The target was the WGR domain-containing protein from Arsenophonus.

Target sequence: MLMLIWRWGNDSRWYEAELCYDLFGDLLLIQRWGGLGNRLNGQNTKIVSDLLTGVARLHGIDRQRRKRKNPYHRVE

Starting minibinder sequence: DEPTVTVDGDKITVTVTLDDGTTATMTLERISDNVFEAYIDADDFETLWHIAELYIKAAEKELGDDVKFHVREVPRDGRPGLVITARDLSQ

None of these binders was made or assayed, and every structure and binding outcome is a computed prediction.

## Candidate 1: p.Glu73Lys

Glu73, on strand 5 of the binder, formed a hydrogen bond with His59 in a helix of the target. Replacing it with lysine reversed its charge. Predicted binding was far weaker than for the starting design, which remained the incumbent, the best design so far. The candidate could not be placed reliably on the target, probably because lysine cannot accept a hydrogen bond from histidine as a carboxylate can.

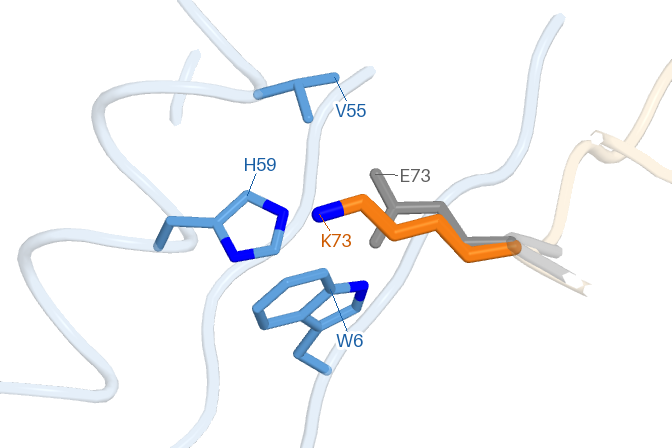
The p.Glu73Lys replacement is laid onto the incumbent's pose, with the old side chain in gray, the new one in orange and target residues Trp6, Val55 and His59 in blue. These views use one predicted model apiece and draw its polar contacts as dashes; a bond that most other predictions lack is treated as absent in the text.

## Candidate 2: p.Phe45Tyr

This replacement added a hydroxyl to Phe45, whose ring projected from binder helix 1 onto target Leu52, Val55 and His59. Computed binding went down sharply, and no dependable arrangement of the complex emerged. The largely nonpolar patch may have offered the hydroxyl neither room nor a well-placed hydrogen-bonding partner.

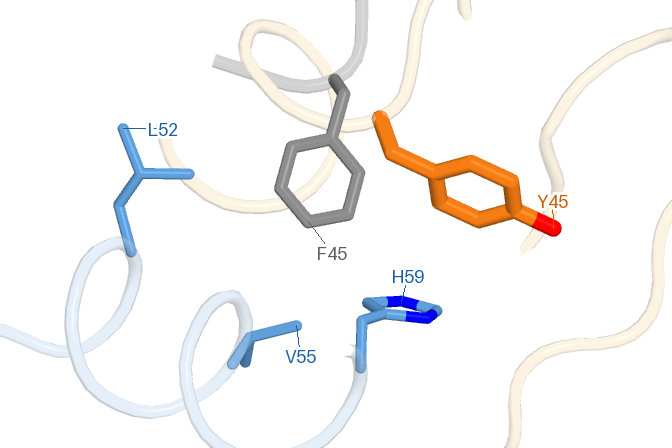
The p.Phe45Tyr replacement is shown beside target Leu52, Val55 and His59.

## Candidate 3: p.Phe45Ala + p.Trp49Glu

Two aromatic residues of binder helix 1 changed together. Phe45, lying against the target helix, became alanine, while Trp49, which touched target Leu4, Leu51, Leu52 and Val55, became glutamate. The candidate scored far below the incumbent, and its position on the target was uncertain. Removing both rings and setting a charge among leucines presumably dismantled the hydrophobic contact, although the two effects could not be separated.

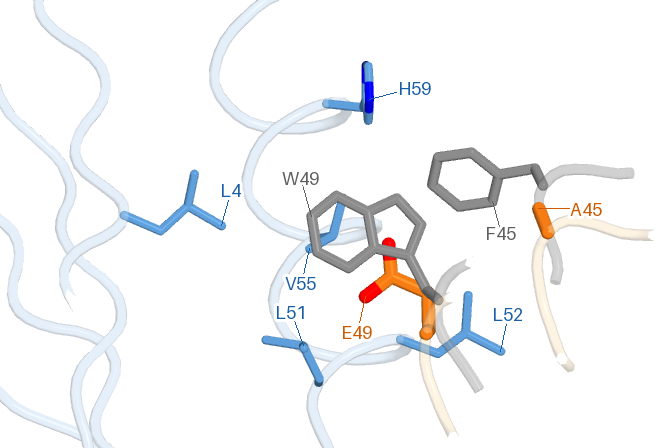
The p.Phe45Ala + p.Trp49Glu pair is overlaid on the incumbent's pose near target Leu4, Leu51, Leu52, Val55 and His59.

## Candidate 4: p.Glu46Pro

Binder Glu46 rested against target Leu52 and was exchanged for proline. Predicted binding was essentially unchanged, so the incumbent was kept. Pro46 also touched Leu52, suggesting that this contact needed no charge. Proline often disrupts helices, but it may have been tolerated here because it lay near the start of helix 1.

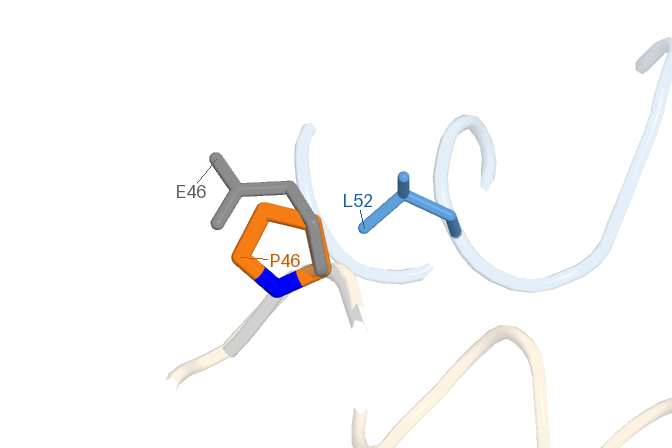
The p.Glu46Pro replacement appears next to target Leu52.

## Candidate 5: p.Glu53Ile

Isoleucine took the place of Glu53 in binder helix 1. The glutamate had lain against target Asp50 and Leu51, forming hydrogen bonds with target Tyr21 and the backbone of Leu51. Computed binding went down steeply, with no trustworthy model of the complex. An isoleucine side chain cannot form hydrogen bonds, so it probably left these polar target groups without a partner.

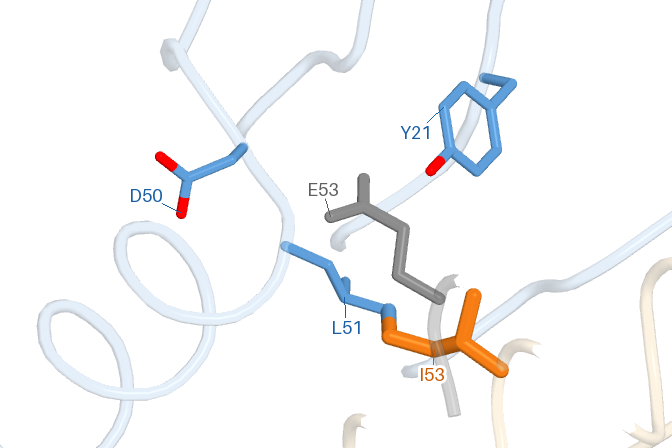
Target Tyr21, Asp50 and Leu51 are drawn around p.Glu53Ile.

## Candidate 6: p.Glu53Lys + p.Lys61Glu

Two charges in binder helix 1 were reversed: that of Glu53, the partner of target Tyr21 and Leu51, and that of Lys61, which had no consistent contact with the target. Predicted binding was much weaker, and the binder had no well-defined placement. Position 53 was the likelier cause, since a lysine side chain cannot accept a hydrogen bond from a backbone NH, but neither replacement was examined alone.

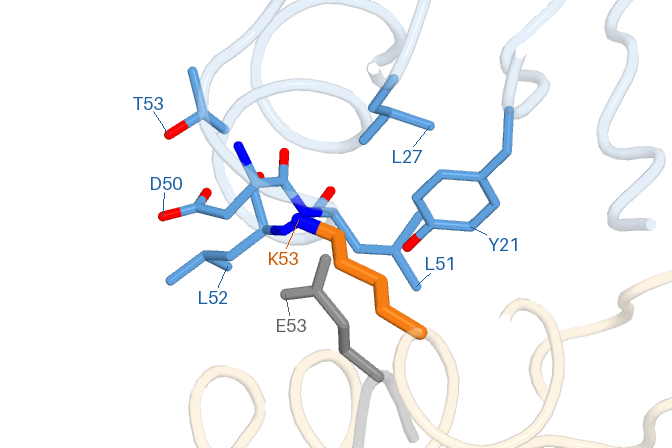
The p.Glu53Lys replacement is superimposed on the incumbent's pose among target residues including Tyr21, Asp50 and Leu51.

## Candidate 7: p.Glu46Trp + p.Phe69Tyr

Binder Glu46, beside target Leu52, became tryptophan, and Phe69 on strand 5 became tyrosine. Phe69 had touched target Leu2 while its backbone paired with those of target Met1 and Met3. This candidate scored below the incumbent, and its contacts could not be assigned with confidence. Extra bulk at position 46, a hydroxyl near the nonpolar Leu2, or both might have been responsible.

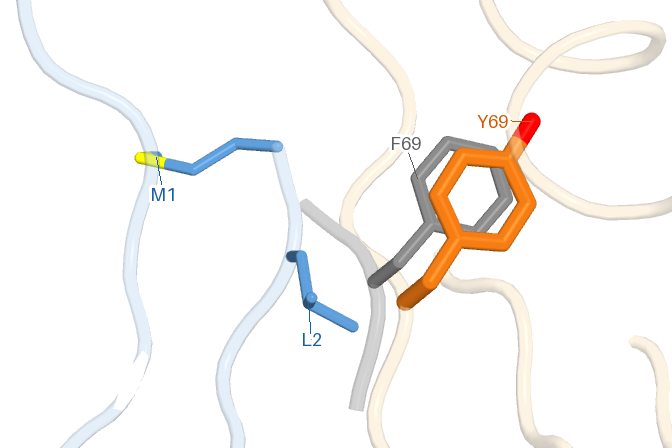
The p.Phe69Tyr replacement is shown with target Met1 and Leu2.

## Candidate 8: p.Glu60Val

Glu60 in binder helix 1 touched target Met1 and formed hydrogen bonds with the backbone of Met1 and Leu2. It was replaced by the smaller, nonpolar valine. Predicted binding was stronger, and the candidate became the incumbent.

Val60 stayed against Met1 but gave up the hydrogen bonds, and the bond between binder Glu53 and target Tyr21 also disappeared. A hydrophobic side chain apparently suited this methionine and leucine surface better. Partly burying a carboxylate strips away its water, a cost that hydrogen bonds do not always repay.

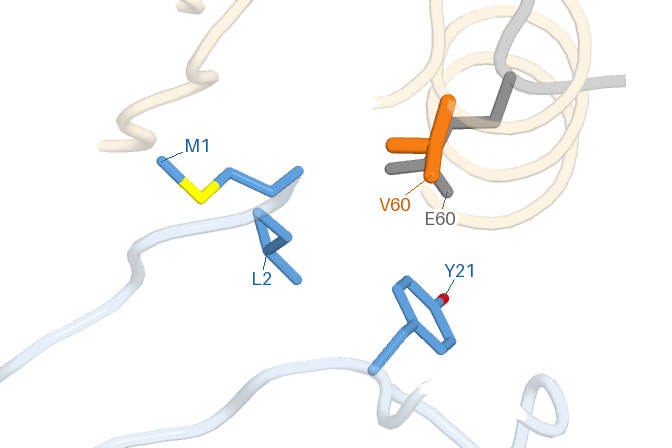
The p.Glu60Val replacement is seen beside target Met1, Leu2 and Tyr21.

## Candidate 9: p.Glu73Arg

With Val60 carried forward, arginine replaced binder Glu73, the hydrogen-bonding partner of target His59. Computed binding went far down, and the model gave no reliable bound position. Like lysine, arginine is a positively charged hydrogen-bond donor, whereas His59 seemed to favor an acceptor.

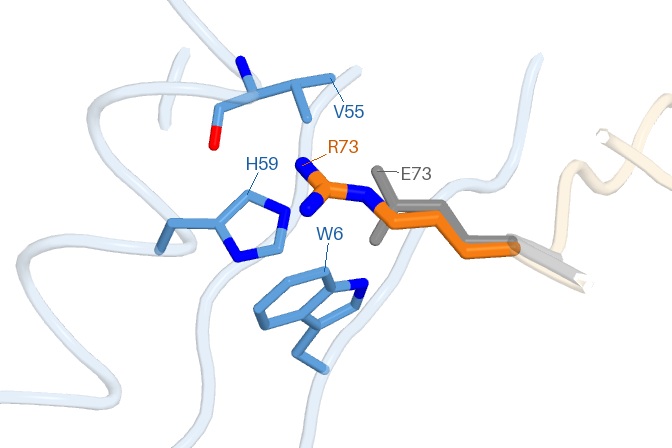
The p.Glu73Arg replacement is laid onto the incumbent's pose near target Trp6, Val55 and His59.

## Candidate 10: p.Lys68Glu

In the incumbent, Lys68 on binder strand 5 lay against target Met1 and Met3. A glutamate was put in its place. The candidate scored above the incumbent and succeeded it, carrying both Val60 and Glu68.

Glu68 touched the same methionines, so the contacts did not explain the gain. A negative charge might have been more favorable near the amino terminus of the modelled target chain, but no specific interaction established this.

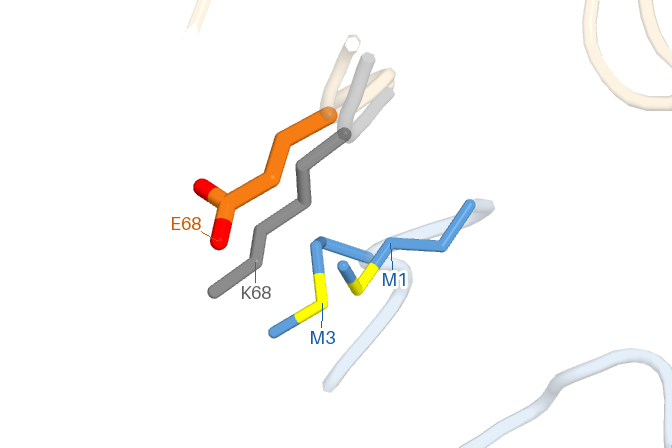
Target Met1 and Met3 are drawn alongside p.Lys68Glu.

## Candidate 11: p.Glu73Ile

Binder Glu73, still hydrogen-bonded to target His59, was changed to the branched, nonpolar isoleucine. Predicted binding was far weaker, and the geometry of the complex became doubtful. Because isoleucine is uncharged, positive charge alone could not account for the losses at this position. Their common feature was the missing carboxylate.

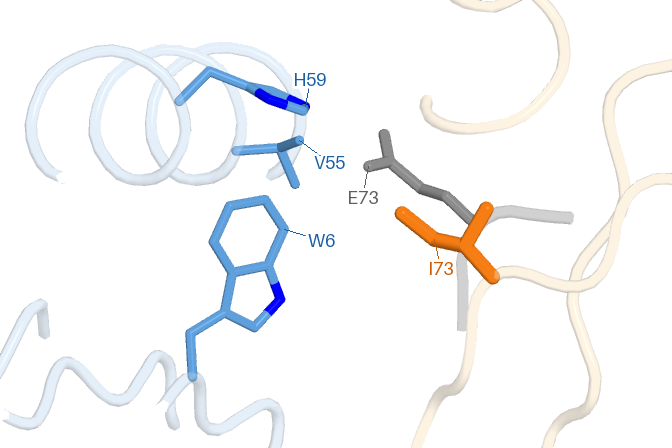
The p.Glu73Ile replacement appears with target Trp6, Val55 and His59.

## Candidate 12: p.Val60Glu + p.His70Glu

Binder Val60, which now touched target Met1 and Leu2, reverted to glutamate. His70, resting on target Met3 from strand 5, also became glutamate. Computed binding went down by a wide margin.

Glu60 touched Met1 and bonded to the Leu2 backbone, and binder Glu53 regained its bond to target Tyr21. However, Glu70 only grazed Met3, and a backbone hydrogen bond that the incumbent made between binder Gly64 and target Met1 was lost. The returning charge at position 60 and the reduced packing at position 70 could both have contributed.

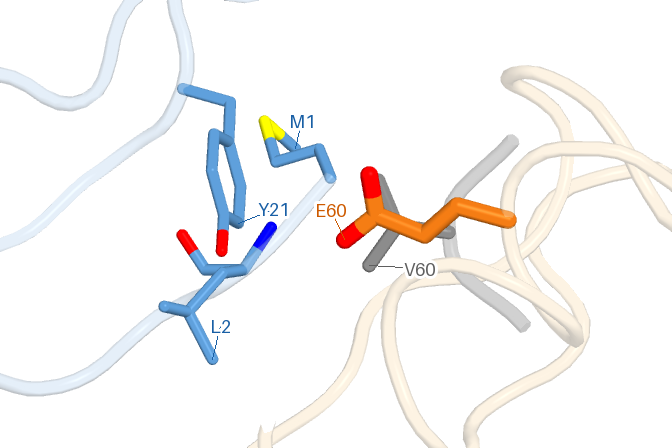
The p.Val60Glu replacement is shown near target Met1, Leu2 and Tyr21.

## Candidate 13: p.Phe69Trp

Binder Phe69, whose steady contacts in this incumbent were its backbone hydrogen bonds with target Met1 and Met3, was enlarged to tryptophan. The candidate scored about level with the incumbent and was not retained. Trp69 preserved the backbone pairing and added contact with target Met1 and Leu2. The site seemed to have room for the larger ring, although the extra packing brought no clear benefit.

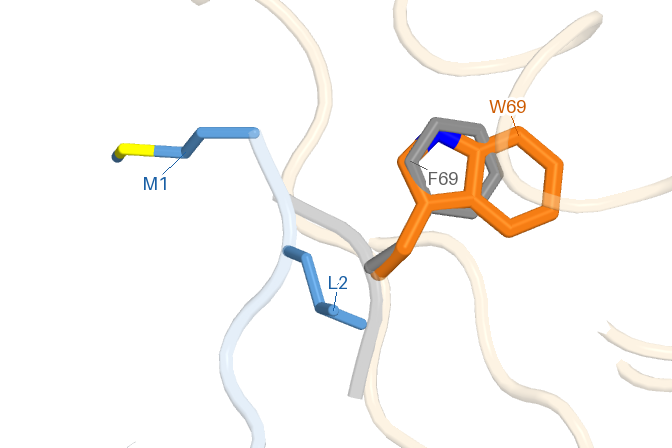
Target Met1 and Leu2 are displayed beside p.Phe69Trp.

## Candidate 14: p.Glu73Ala

Alanine cut binder Glu73, the partner of target His59, back to a methyl group. Predicted binding was much weaker, and no convincing complex was obtained. So small a residue was unlikely to clash, which strengthened the inference that the interface depended on the glutamate's interaction with His59.

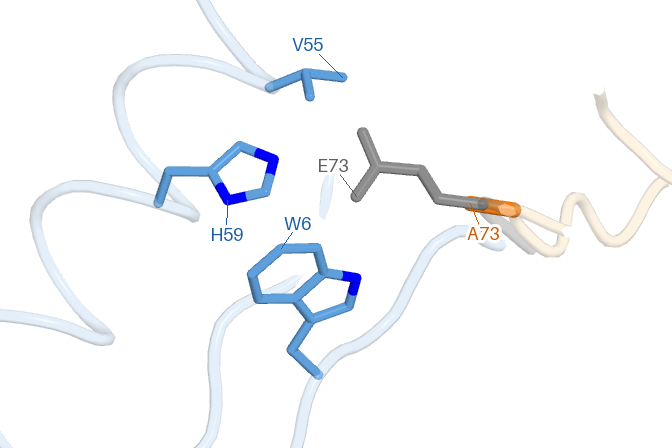
The p.Glu73Ala replacement is viewed with target Trp6, Val55 and His59.

## Candidate 15: p.Glu53Met + p.Val60Glu

Binder Glu53, which touched target Asp50 and Leu51 and bonded to the Leu51 backbone, became methionine. Val60, against target Met1 and Leu2, returned to glutamate. The pair scored far below the incumbent, with the binding mode unresolved. Methionine probably could not reproduce the bond to the backbone, but the reversion also undid an earlier gain, so the loss could not be assigned to either alone.

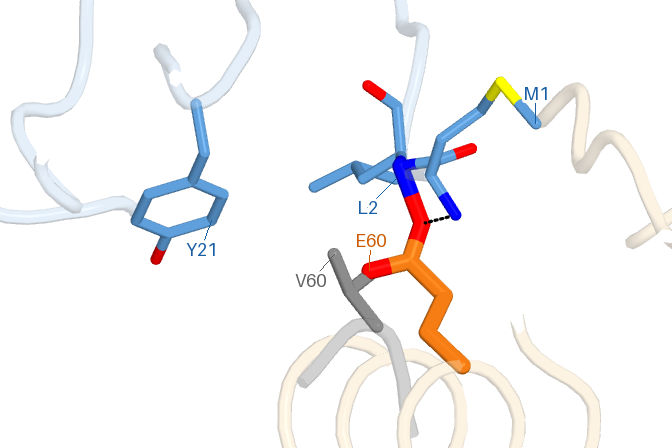
The p.Val60Glu member of the pair is drawn with target Met1, Leu2 and Tyr21.

## Candidate 16: p.His70Glu

Binder His70, which lay on target Met3, was changed to glutamate with Val60 left in place. Computed binding went down. Glu70 scarcely reached Met3, and a contact gained between binder Ile56 and target Leu2 did not compensate. The flat histidine ring probably offered methionine a better surface than a carboxylate did. The decline was smaller than in candidate 12, implying that p.Val60Glu had added to the loss there.

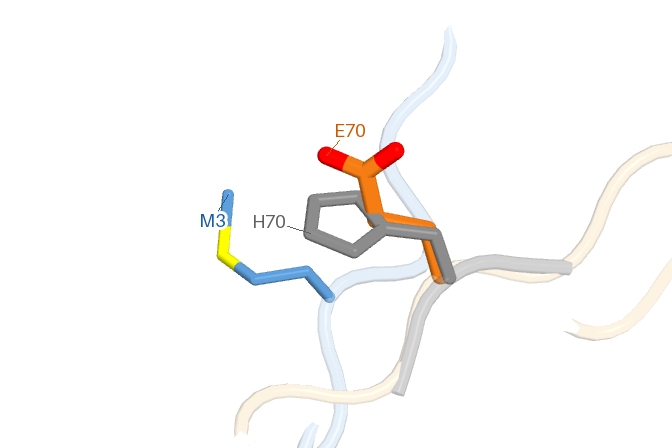
The p.His70Glu replacement is shown beside target Met3.

## Candidate 17: p.Val60Met + p.Phe69Trp

Methionine replaced binder Val60, which touched target Met1 and Leu2, and tryptophan replaced Phe69, the backbone partner of target Met1 and Met3. Predicted binding was stronger, and both replacements joined Glu68 in a new incumbent.

Met60 kept valine's contacts and also reached target Tyr21, while Trp69 retained the backbone pairing and lay against Met1 and Leu2. Binder Glu53 again bonded to Tyr21, though binder Gly64 lost its backbone bond to Met1. Since p.Phe69Trp alone had made little difference, the gain probably came from the longer, flexible methionine, either by itself or together with the larger ring.

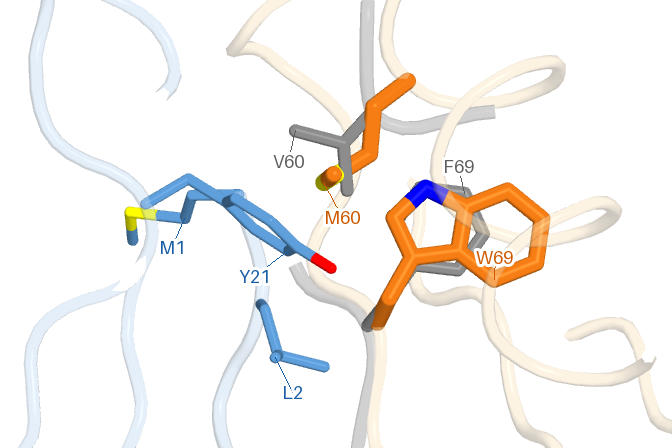
The p.Val60Met + p.Phe69Trp pair appears with target Met1, Leu2 and Tyr21.

## Candidate 18: p.Glu53Tyr + p.Ile56Ser

Binder Glu53, bonded to target Tyr21 and the Leu51 backbone, became tyrosine. One helical turn away, Ile56, which only brushed target Leu2 and Leu51, became serine. Computed binding went down heavily, and the binder could not be positioned with confidence. The bulky tyrosine probably fitted the carboxylate's site poorly, and serine may have destabilized the helix or its packing, but their separate effects were unknown.

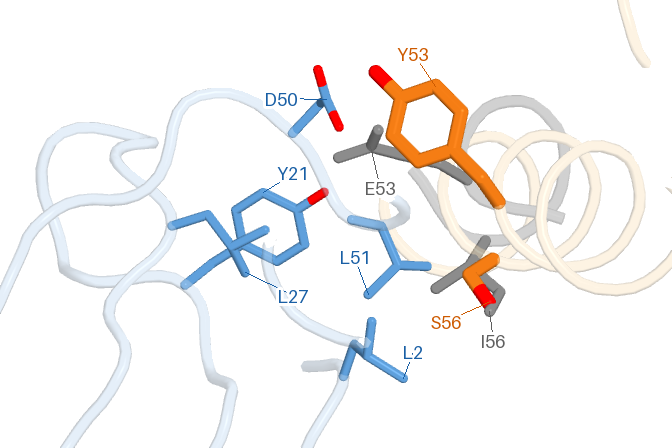
The p.Glu53Tyr + p.Ile56Ser pair is shown among target Leu2, Tyr21, Leu27, Asp50 and Leu51.

## The final design

Candidate 17 was the best overall. It differed from the starting design by p.Glu60Met + p.Lys68Glu + p.Phe69Trp, its predicted binding was far stronger, and its interface was modelled with confidence.

Final sequence: DEPTVTVDGDKITVTVTLDDGTTATMTLERISDNVFEAYIDADDFETLWHIAELYIKAAMKELGDDVEWHVREVPRDGRPGLVITARDLSQ

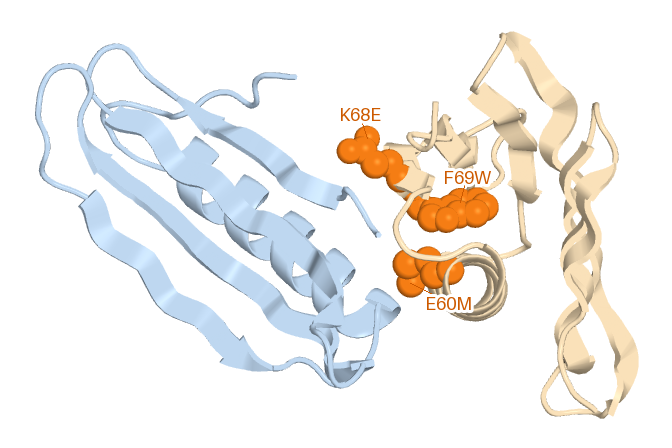
The whole final complex is shown with the target in pale blue, the binder in pale orange and the side chains that differ from the start as orange spheres.

## What the predictions favored

Along the target helix, the predictions favored nonpolar aromatic rings flanked by hydrogen-bond acceptors. Binder Phe45 and Trp49 covered the patch around target Leu51, Leu52 and Val55. On one side, binder Glu73 bonded to target His59, and on the other, binder Glu53 bonded to target Tyr21 and the Leu51 backbone. Every candidate that altered either glutamate scored far below its incumbent.

At the target's amino-terminal segment, the predictions favored backbone pairing through binder positions 67 and 69, supported by hydrophobic packing. Position 60 did best with a nonpolar residue, particularly methionine in combination with Trp69, while position 69 accepted phenylalanine or tryptophan. Glutamate was preferred to lysine at position 68, and histidine to glutamate at position 70. Back on helix 1, position 46 tolerated proline.

The binder changes to avoid, as computed, were removing the carboxylate at position 53 or 73, adding a hydroxyl to Phe45, stripping the rings from positions 45 and 49 together, and placing glutamate at position 60 or 70.